User: Which surface does this nanobody cover on its target, a single-stranded DNA-binding protein from Nocardiaceae?
Target: MAEAPDPDRENPAAYEVLSERDFALLVKDPDSAVGRKIVLFGVVTQFDAATGTRQFRADTGPIQLESAYAYNQNTAVEARDAALVADVVEDDVVKMYVEVGGSVSYDTQIGGRTTVPGVIVNMIEIVD
Starting nanobody: QVQLQESGGGLVQPGGSLRLSCAASGSTISKYALGWYRQPPGKQREWVATINADGGARYADSVKGRFAISRDNAKNTVYLQMNDLKPEDTAVYYCNARRLFKESWGQGTQVTVSS

Computed backbone of the complex, before any changes:
């Protein structure tokens, strides 16, 4: 069954800009926020064959920062459509309109597991 | 993987009410965003309502104030209360569940609003 349109997906006004505190609370338990539409800023930290054609890693935050490397929330990102991110590469600084998808867990190189927020990008801008 | 089954559709007169149910199995719905969509005769499927994992609900303009989406995580069920029904509400109604990049759809239940 084809995905049905959500008219707010492409509506920037439907996306909430979070305070630093509200973002910190969301990150503690992203599963409780599944479906929320929010604005994120960040820097792409990995976008290659290992992540896929529309999946990437970014360090994010709820507000735009002056330094790309001040973003510190590791976030798993997937674009709704690969065309949205066709021009996005590692080290790009981005503004994203995202839907919270839940928690994503993966194994670290040191043998533990890491859990991060996972988000779906519906609109994205390269901001530098 | 979550499986979804709608029920509660039927024939109703204009101005009437129906309550749709969508029973989920295979996974708990507590961490899902849930929704209702409808496909009117001869038209494409359109969004009706969504309820987030935190309980926040959104509605299409055409149903706002008449329809209410709710979830009962203990019963693993999502509901659509439809009041003040109009002929243009005639459609097959589908429930939907989303988490991360996974999306599941029910088979649909027919709602017909006619004198």
């Amino acid at each position: 069954m084809a995905e049905a349109p959500d008219p707010d997906r492409e509506n920037p006004a439907a996306y909430e800009v979070l305070s630093e505190r509200d973002f910190a609370l969301l990150v503690k338990d992203p599963d409780s926020a599944v479906g929320r539409k929010i604005v994120l800023f960040g820097v792409v930290t990995q976008f290659d064959a290992a992540t896929g054609t529309r999946q990437f890693r970014a360090d994010t935050g709820p507000i735009q920062l002056e330094s790309a490397y001040a973003y510190n929330q590791n976030t798993a990102v997937e674009a709704r459509d690969a065309a949205l991110v066709a021009d996005v590469v590692e080290d790009d600084v981005v503004k994203m309109y995202v839907e919270v998808g839940g928690s994503v867990s993966y194994d670290t190189q040191i043998g533990g597991r890491t859990t991060v927020p996972g988000v779906i990008v519906n609109m994205i801008e390269i901001v530098d | 993987q979550v499986q979804l089954q709608e029920s509660g559709g039927g024939l109703v007169q204009p101005g009437g009410s129906l309550r749709l149910s969508c029973a989920a199995s295979g996974s708990t719905i507590s961490k899902y965003a849930l929704g209702w969509y409808r496909q009117p005769p001869g038209k494409q499927r359109e969004w009706v309502a969504t309820i987030n994992a935190d309980g926040g609900a959104r509605y299409a303009d055409s149903v706002k104030g008449r329809f209410a989406i709710s979830r009962d995580n203990a019963k693993n069920t999502v509901y659509l209360q439809m009041n003040d029904l109009k002929p243009e509400d005639t459609a097959v109604y589908y429930c939907n569940a989303r988490r991360l990049f996974k999306e599941s759809w029910g088979q649909g239940t027919q709602v017909t609003v006619s004198s």

Model: It covers the target's acidic N-terminal stretch, a patch from Asp31 to Lys37, and strands bearing Glu78, Glu99, Gly101 and Ile120. The framework meets the N-terminus, CDR1 and CDR2 the patch, and CDR3 mainly the strands. Numbering is sequential along each chain, with no antibody scheme. All structures and binding effects here are computed estimates, untested by experiment.

User: Does R99P reduce binding to the target?

Model: Yes, it is predicted to reduce it sharply. Binder Arg99, in CDR3, forms a salt bridge with target Asp31, while the proline mutant has no reliable docked position. Proline removes the charge and constrains the backbone, and either could matter.

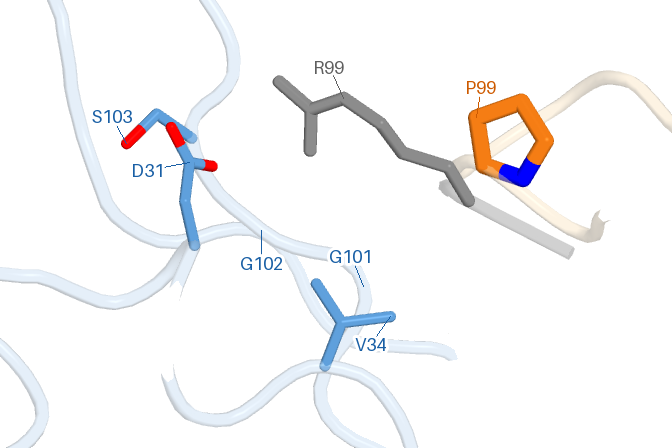
R99P near target Asp31, Val34 and Gly101, with the old side chain gray, the new one orange and target residues blue. Throughout, dashed lines are the polar contacts of just the one model drawn; the text counts only contacts that most of the models share.

User: So if I introduce N52S, does binding go down?

Model: Yes, predicted binding drops. Both asparagine and serine at this CDR2 position rest against target Gly35. Elsewhere, binder Ala53 loses target Ser32 and CDR3 trades some contacts for others, so the shorter side chain may seat the loops differently, though the cause is unclear.

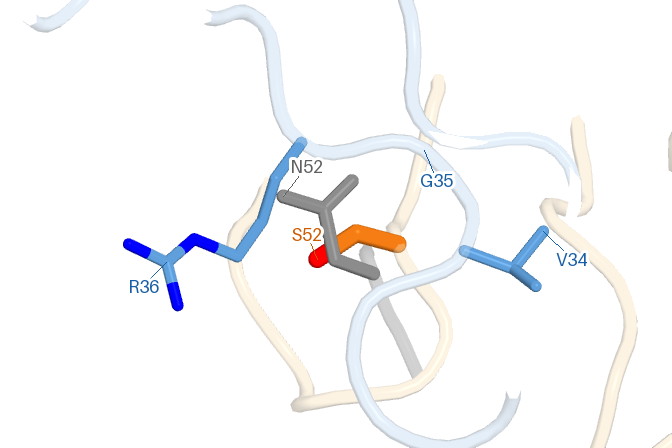
N52S beside target Val34, Gly35 and Arg36.

User: Does R58S bring about stronger binding than the incumbent's?

Model: No, modelled binding weakens. Binder Arg58, in CDR2, forms salt bridges with target Asp6 and Asp8, whereas serine makes no lasting contact. Those attractions apparently outweigh the arginine's closeness to the target's positive Lys37.

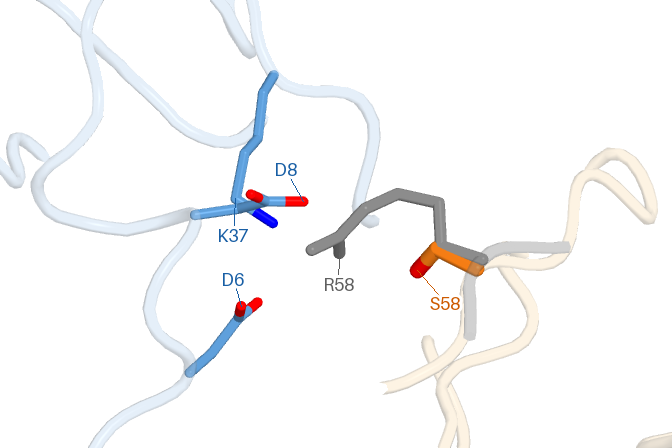
R58S with target Asp6, Asp8 and Lys37.

User: In which direction does A53G push binding?

Model: Downward, in the prediction. Binder Ala53, in CDR2, nestles against target Ser32 and Val34 and makes a backbone hydrogen bond with Val34. Glycine keeps the bond but loses the packing. Binder Asp54 gains a salt bridge to target Arg36, yet that seems not to make up for the missing methyl group and a floppier loop.

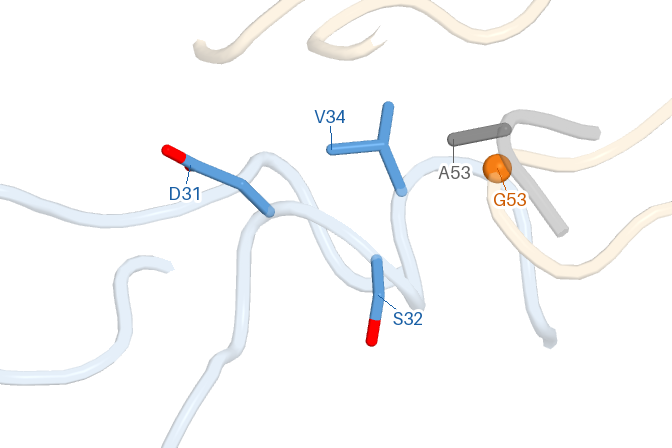
A53G next to target Asp31, Ser32 and Val34.

User: Would swapping the incumbent for the A53H mutant improve our hit?

Model: No, it is a large predicted setback, with no dependable binding arrangement. Alanine sits close enough to target Val34 for their backbones to bond, so a histidine ring probably cannot fit. Together with the glycine result, this suggests room for a small side chain only.

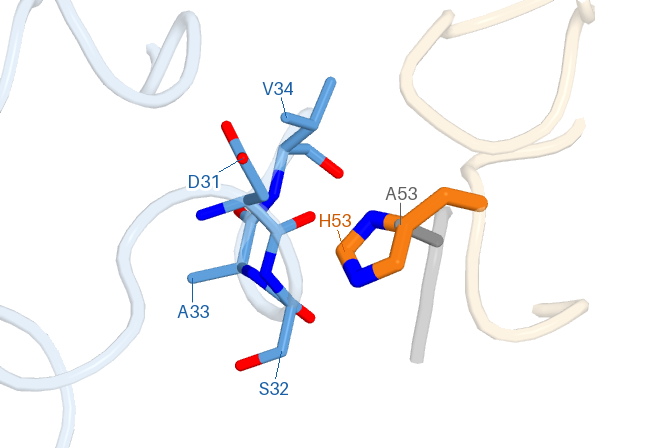
A53H alongside target Asp31, Ser32, Ala33 and Val34.

User: Does R99L together with F101Y reduce binding?

Model: Yes, the predicted loss is severe, and the mutant finds no convincing placement. Leucine cannot reproduce the salt bridge to target Asp31. Tyrosine adds a hydroxyl to binder Phe101, the CDR3 ring lying against target Glu78 and Ile120. The two mutations come together, so neither can be singled out.

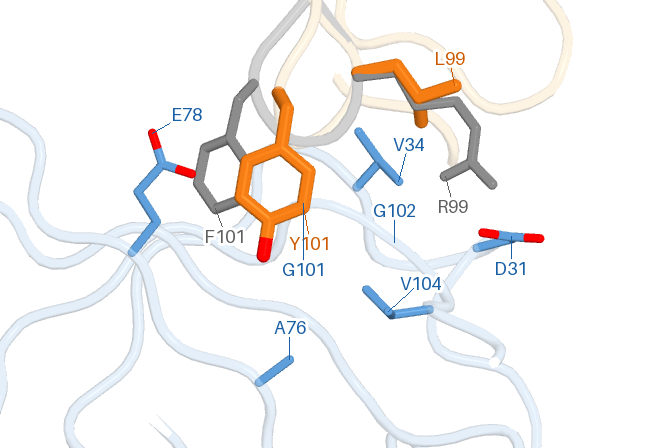
R99L and F101Y laid onto the earlier design's pose, with target residues including Asp31, Glu78 and Gly101.

User: So if I introduce K31N, does binding go down?

Model: No, it is expected to hold about steady. Binder Lys31, in CDR1, leans on target Asp31. Asparagine keeps that contact and adds a hydrogen bond, while contacts elsewhere are both gained and lost. A neutral polar group seems an adequate substitute here, so the incumbent remains the starting design.

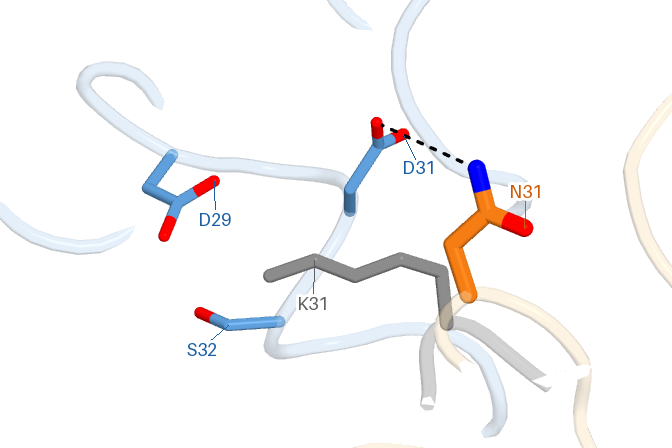
K31N near target Asp29, Asp31 and Ser32.

User: Does R99V bring about stronger binding than the incumbent's?

Model: No, computed binding weakens greatly, and the complex has no trustworthy arrangement. Valine is short and uncharged, so it cannot pair with target Asp31. Proline, leucine (with a second mutation) and valine all fare badly here, which points to arginine's charge and reach as the likely requirement.

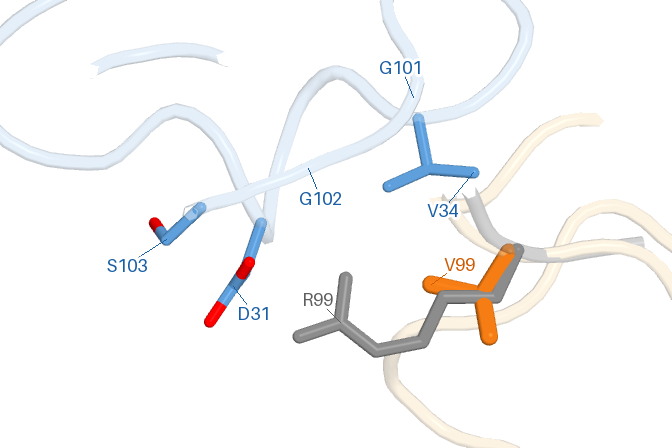
R99V with target Asp31, Val34 and Gly101 through Ser103.

User: In which direction does D54S plus F101R push binding?

Model: Steeply downward, by prediction, leaving no credible docking. Binder Asp54, in CDR2, only grazes target Ser32 and Arg36, while binder Phe101 lies on target Glu78 and Ile120. Arginine might seem a match for the glutamate, but it gives up the nonpolar ring next to the isoleucine. That is a plausible cause, though D54S may contribute.

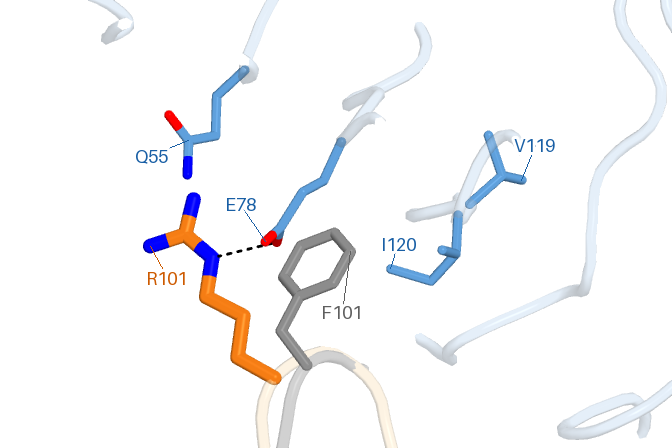
F101R among target Gln55, Glu78, Val119 and Ile120.

User: Would swapping the incumbent for the D54G and L100G mutant improve our hit?

Model: No, the model indicates a major setback and no well-defined complex. Binder Leu100, in CDR3, covers target Gly101 and Gly102 and bonds to the Gly101 backbone. Glycine strips away that cover, and glycines at both sites could loosen CDR2 and CDR3. How much each mutation costs is unresolved.

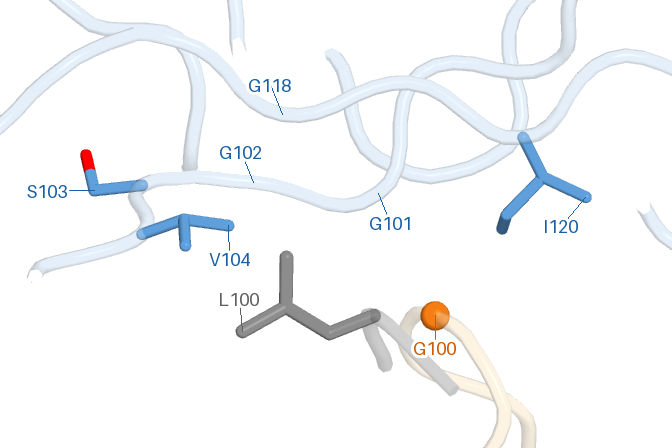
L100G facing target Gly101 through Val104, Gly118 and Ile120.

User: Does Y32K reduce binding?

Model: Yes, it is predicted to reduce it. Binder Tyr32, in CDR1, only brushes target Val34, and lysine does the same. The one new contact is a hydrogen bond from binder Arg99 to the backbone of target Ser103, so the contacts don't explain the decline.

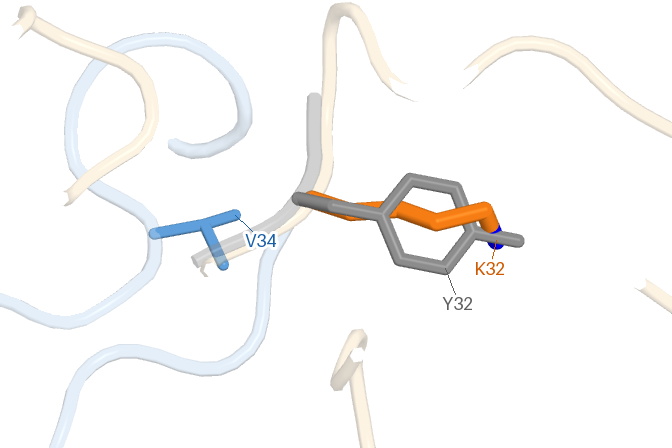
Y32K beside target Val34.

User: So if I introduce K31W, does binding go down?

Model: Yes, it drops heavily in the prediction, and no reliable binding position emerges. Lysine and asparagine both sit against target Asp31 and offer it a polar group. Tryptophan's bulky, largely nonpolar rings probably suit that acidic spot poorly.

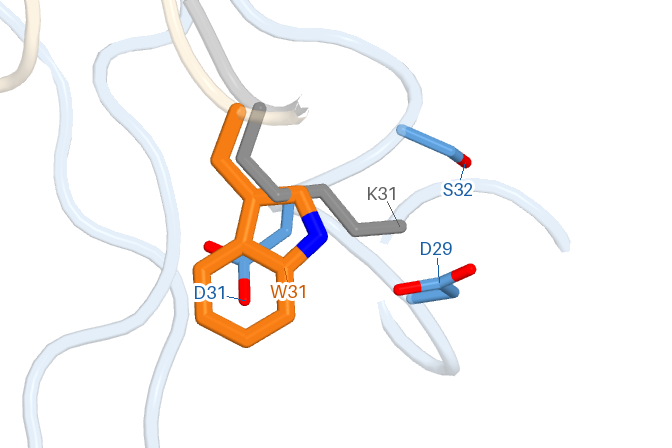
K31W near target Asp29, Asp31 and Ser32.

User: Does L100F bring about stronger binding than the incumbent's?

Model: Yes, stronger binding is predicted. Phenylalanine loses leucine's backbone bond to target Gly101, but still covers Gly101 and Gly102 and extends to Val104, Gly118 and Ile120. Glycines leave a strand's surface open, and a larger hydrophobic group plausibly fills that space better. Binder Asp54 also gains a salt bridge with target Arg36. This mutant becomes the incumbent.

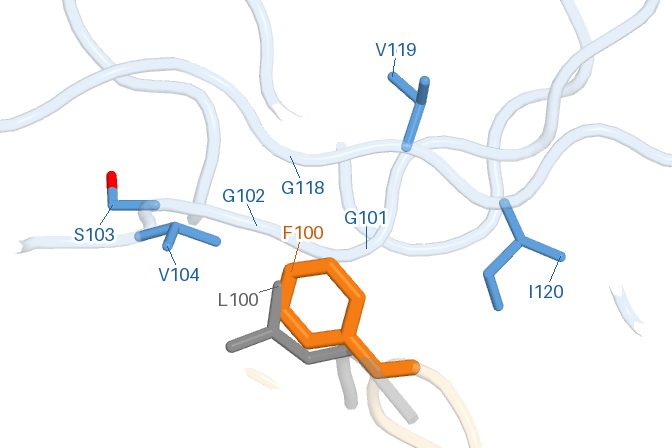
L100F facing target Gly101, Gly102, Val104, Gly118 and Ile120.

User: In which direction does Y32M push binding from there?

Model: Upward, according to the model. Methionine, like tyrosine, makes only glancing contact with target Val34, and nothing else changes at the interface, so the contacts offer no explanation. Given the lysine result, an uncharged, flexible side chain may simply sit better within the binder. The incumbent now carries L100F and Y32M.

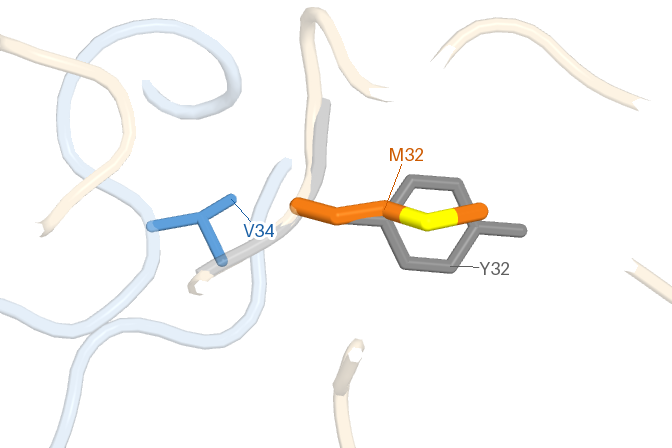
Y32M beside target Val34.

User: Would swapping the incumbent for a mutant adding R98Y and F100I improve our hit?

Model: Yes, it is a predicted improvement. Binder Arg98, in CDR3, forms a salt bridge with target Glu99. Tyrosine replaces it with a hydrogen bond and lays its ring against Glu99 and Ile120. Ile100 gives up target Gly102, keeps Gly101, Val104 and Gly118, adds Ala76, Glu78 and Val119, and restores the backbone bond to Gly101.

The whole binder shifts too. Its Arg45 pairs with target Glu3 and its Gln44 meets Ala2, while its Tyr37 moves from Ala4 and Pro5 to Glu3 and its Asn52 leaves Arg36. A closer fit to the strands may explain the gain, but neither mutation can take the credit alone. Both are carried forward.

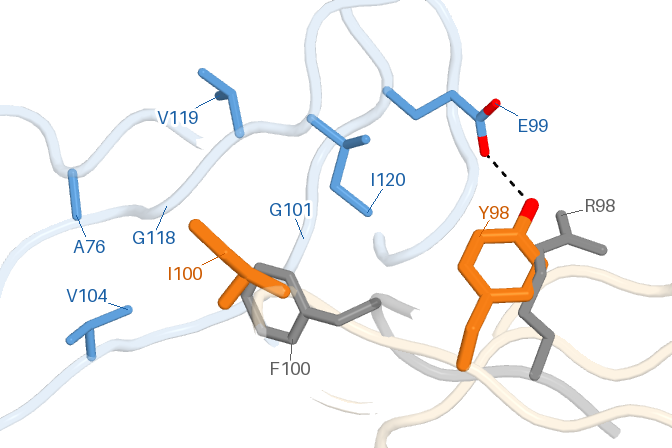
R98Y and F100I with target residues including Ala76, Glu99, Gly101, Val104 and Ile120.

User: Which design is best overall?

Model: That last mutant, which differs from the start by Y32M, R98Y and L100I. Its predicted binding is far better than the starting design's, and its interface is modelled with confidence.
Final sequence: QVQLQESGGGLVQPGGSLRLSCAASGSTISKMALGWYRQPPGKQREWVATINADGGARYADSVKGRFAISRDNAKNTVYLQMNDLKPEDTAVYYCNAYRIFKESWGQGTQVTVSS

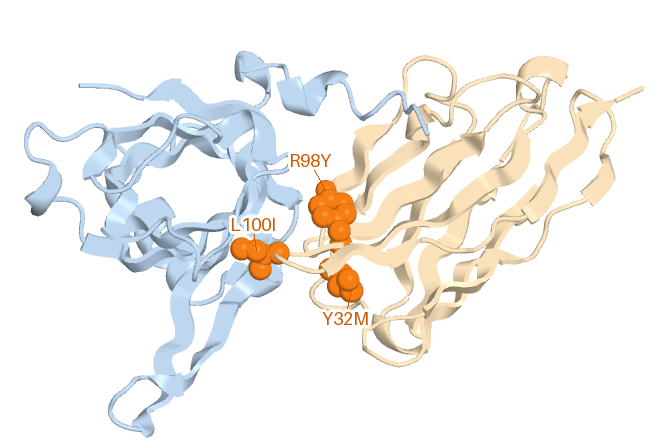
The whole final complex, with the target pale blue, the binder pale orange and side chains that differ from the start as orange spheres.

User: What does this target want from a binder?

Model: The predictions favor positive charges facing its aspartates: binder Arg99 against target Asp31, and binder Arg58 against Asp6 and Asp8. On the strands, they favor a substantial hydrophobic side chain at binder position 100, covering target Gly101, Val104 and Gly118. The best combination has isoleucine there, flanked by Tyr98 and Phe101.

Around target Val34 and Gly35, they favor binder Ala53 and Asn52. Binder position 31 accepts polar lysine or asparagine, and position 32 does best with methionine, for unclear reasons.

They argue against nonpolar replacements for Arg99, serine at 52 or 58, glycine or histidine at 53, tryptophan at 31 and lysine at 32. Glycine at 54 or 100, serine at 54, and tyrosine or arginine at 101 are also suspect, although those appear only in paired mutations.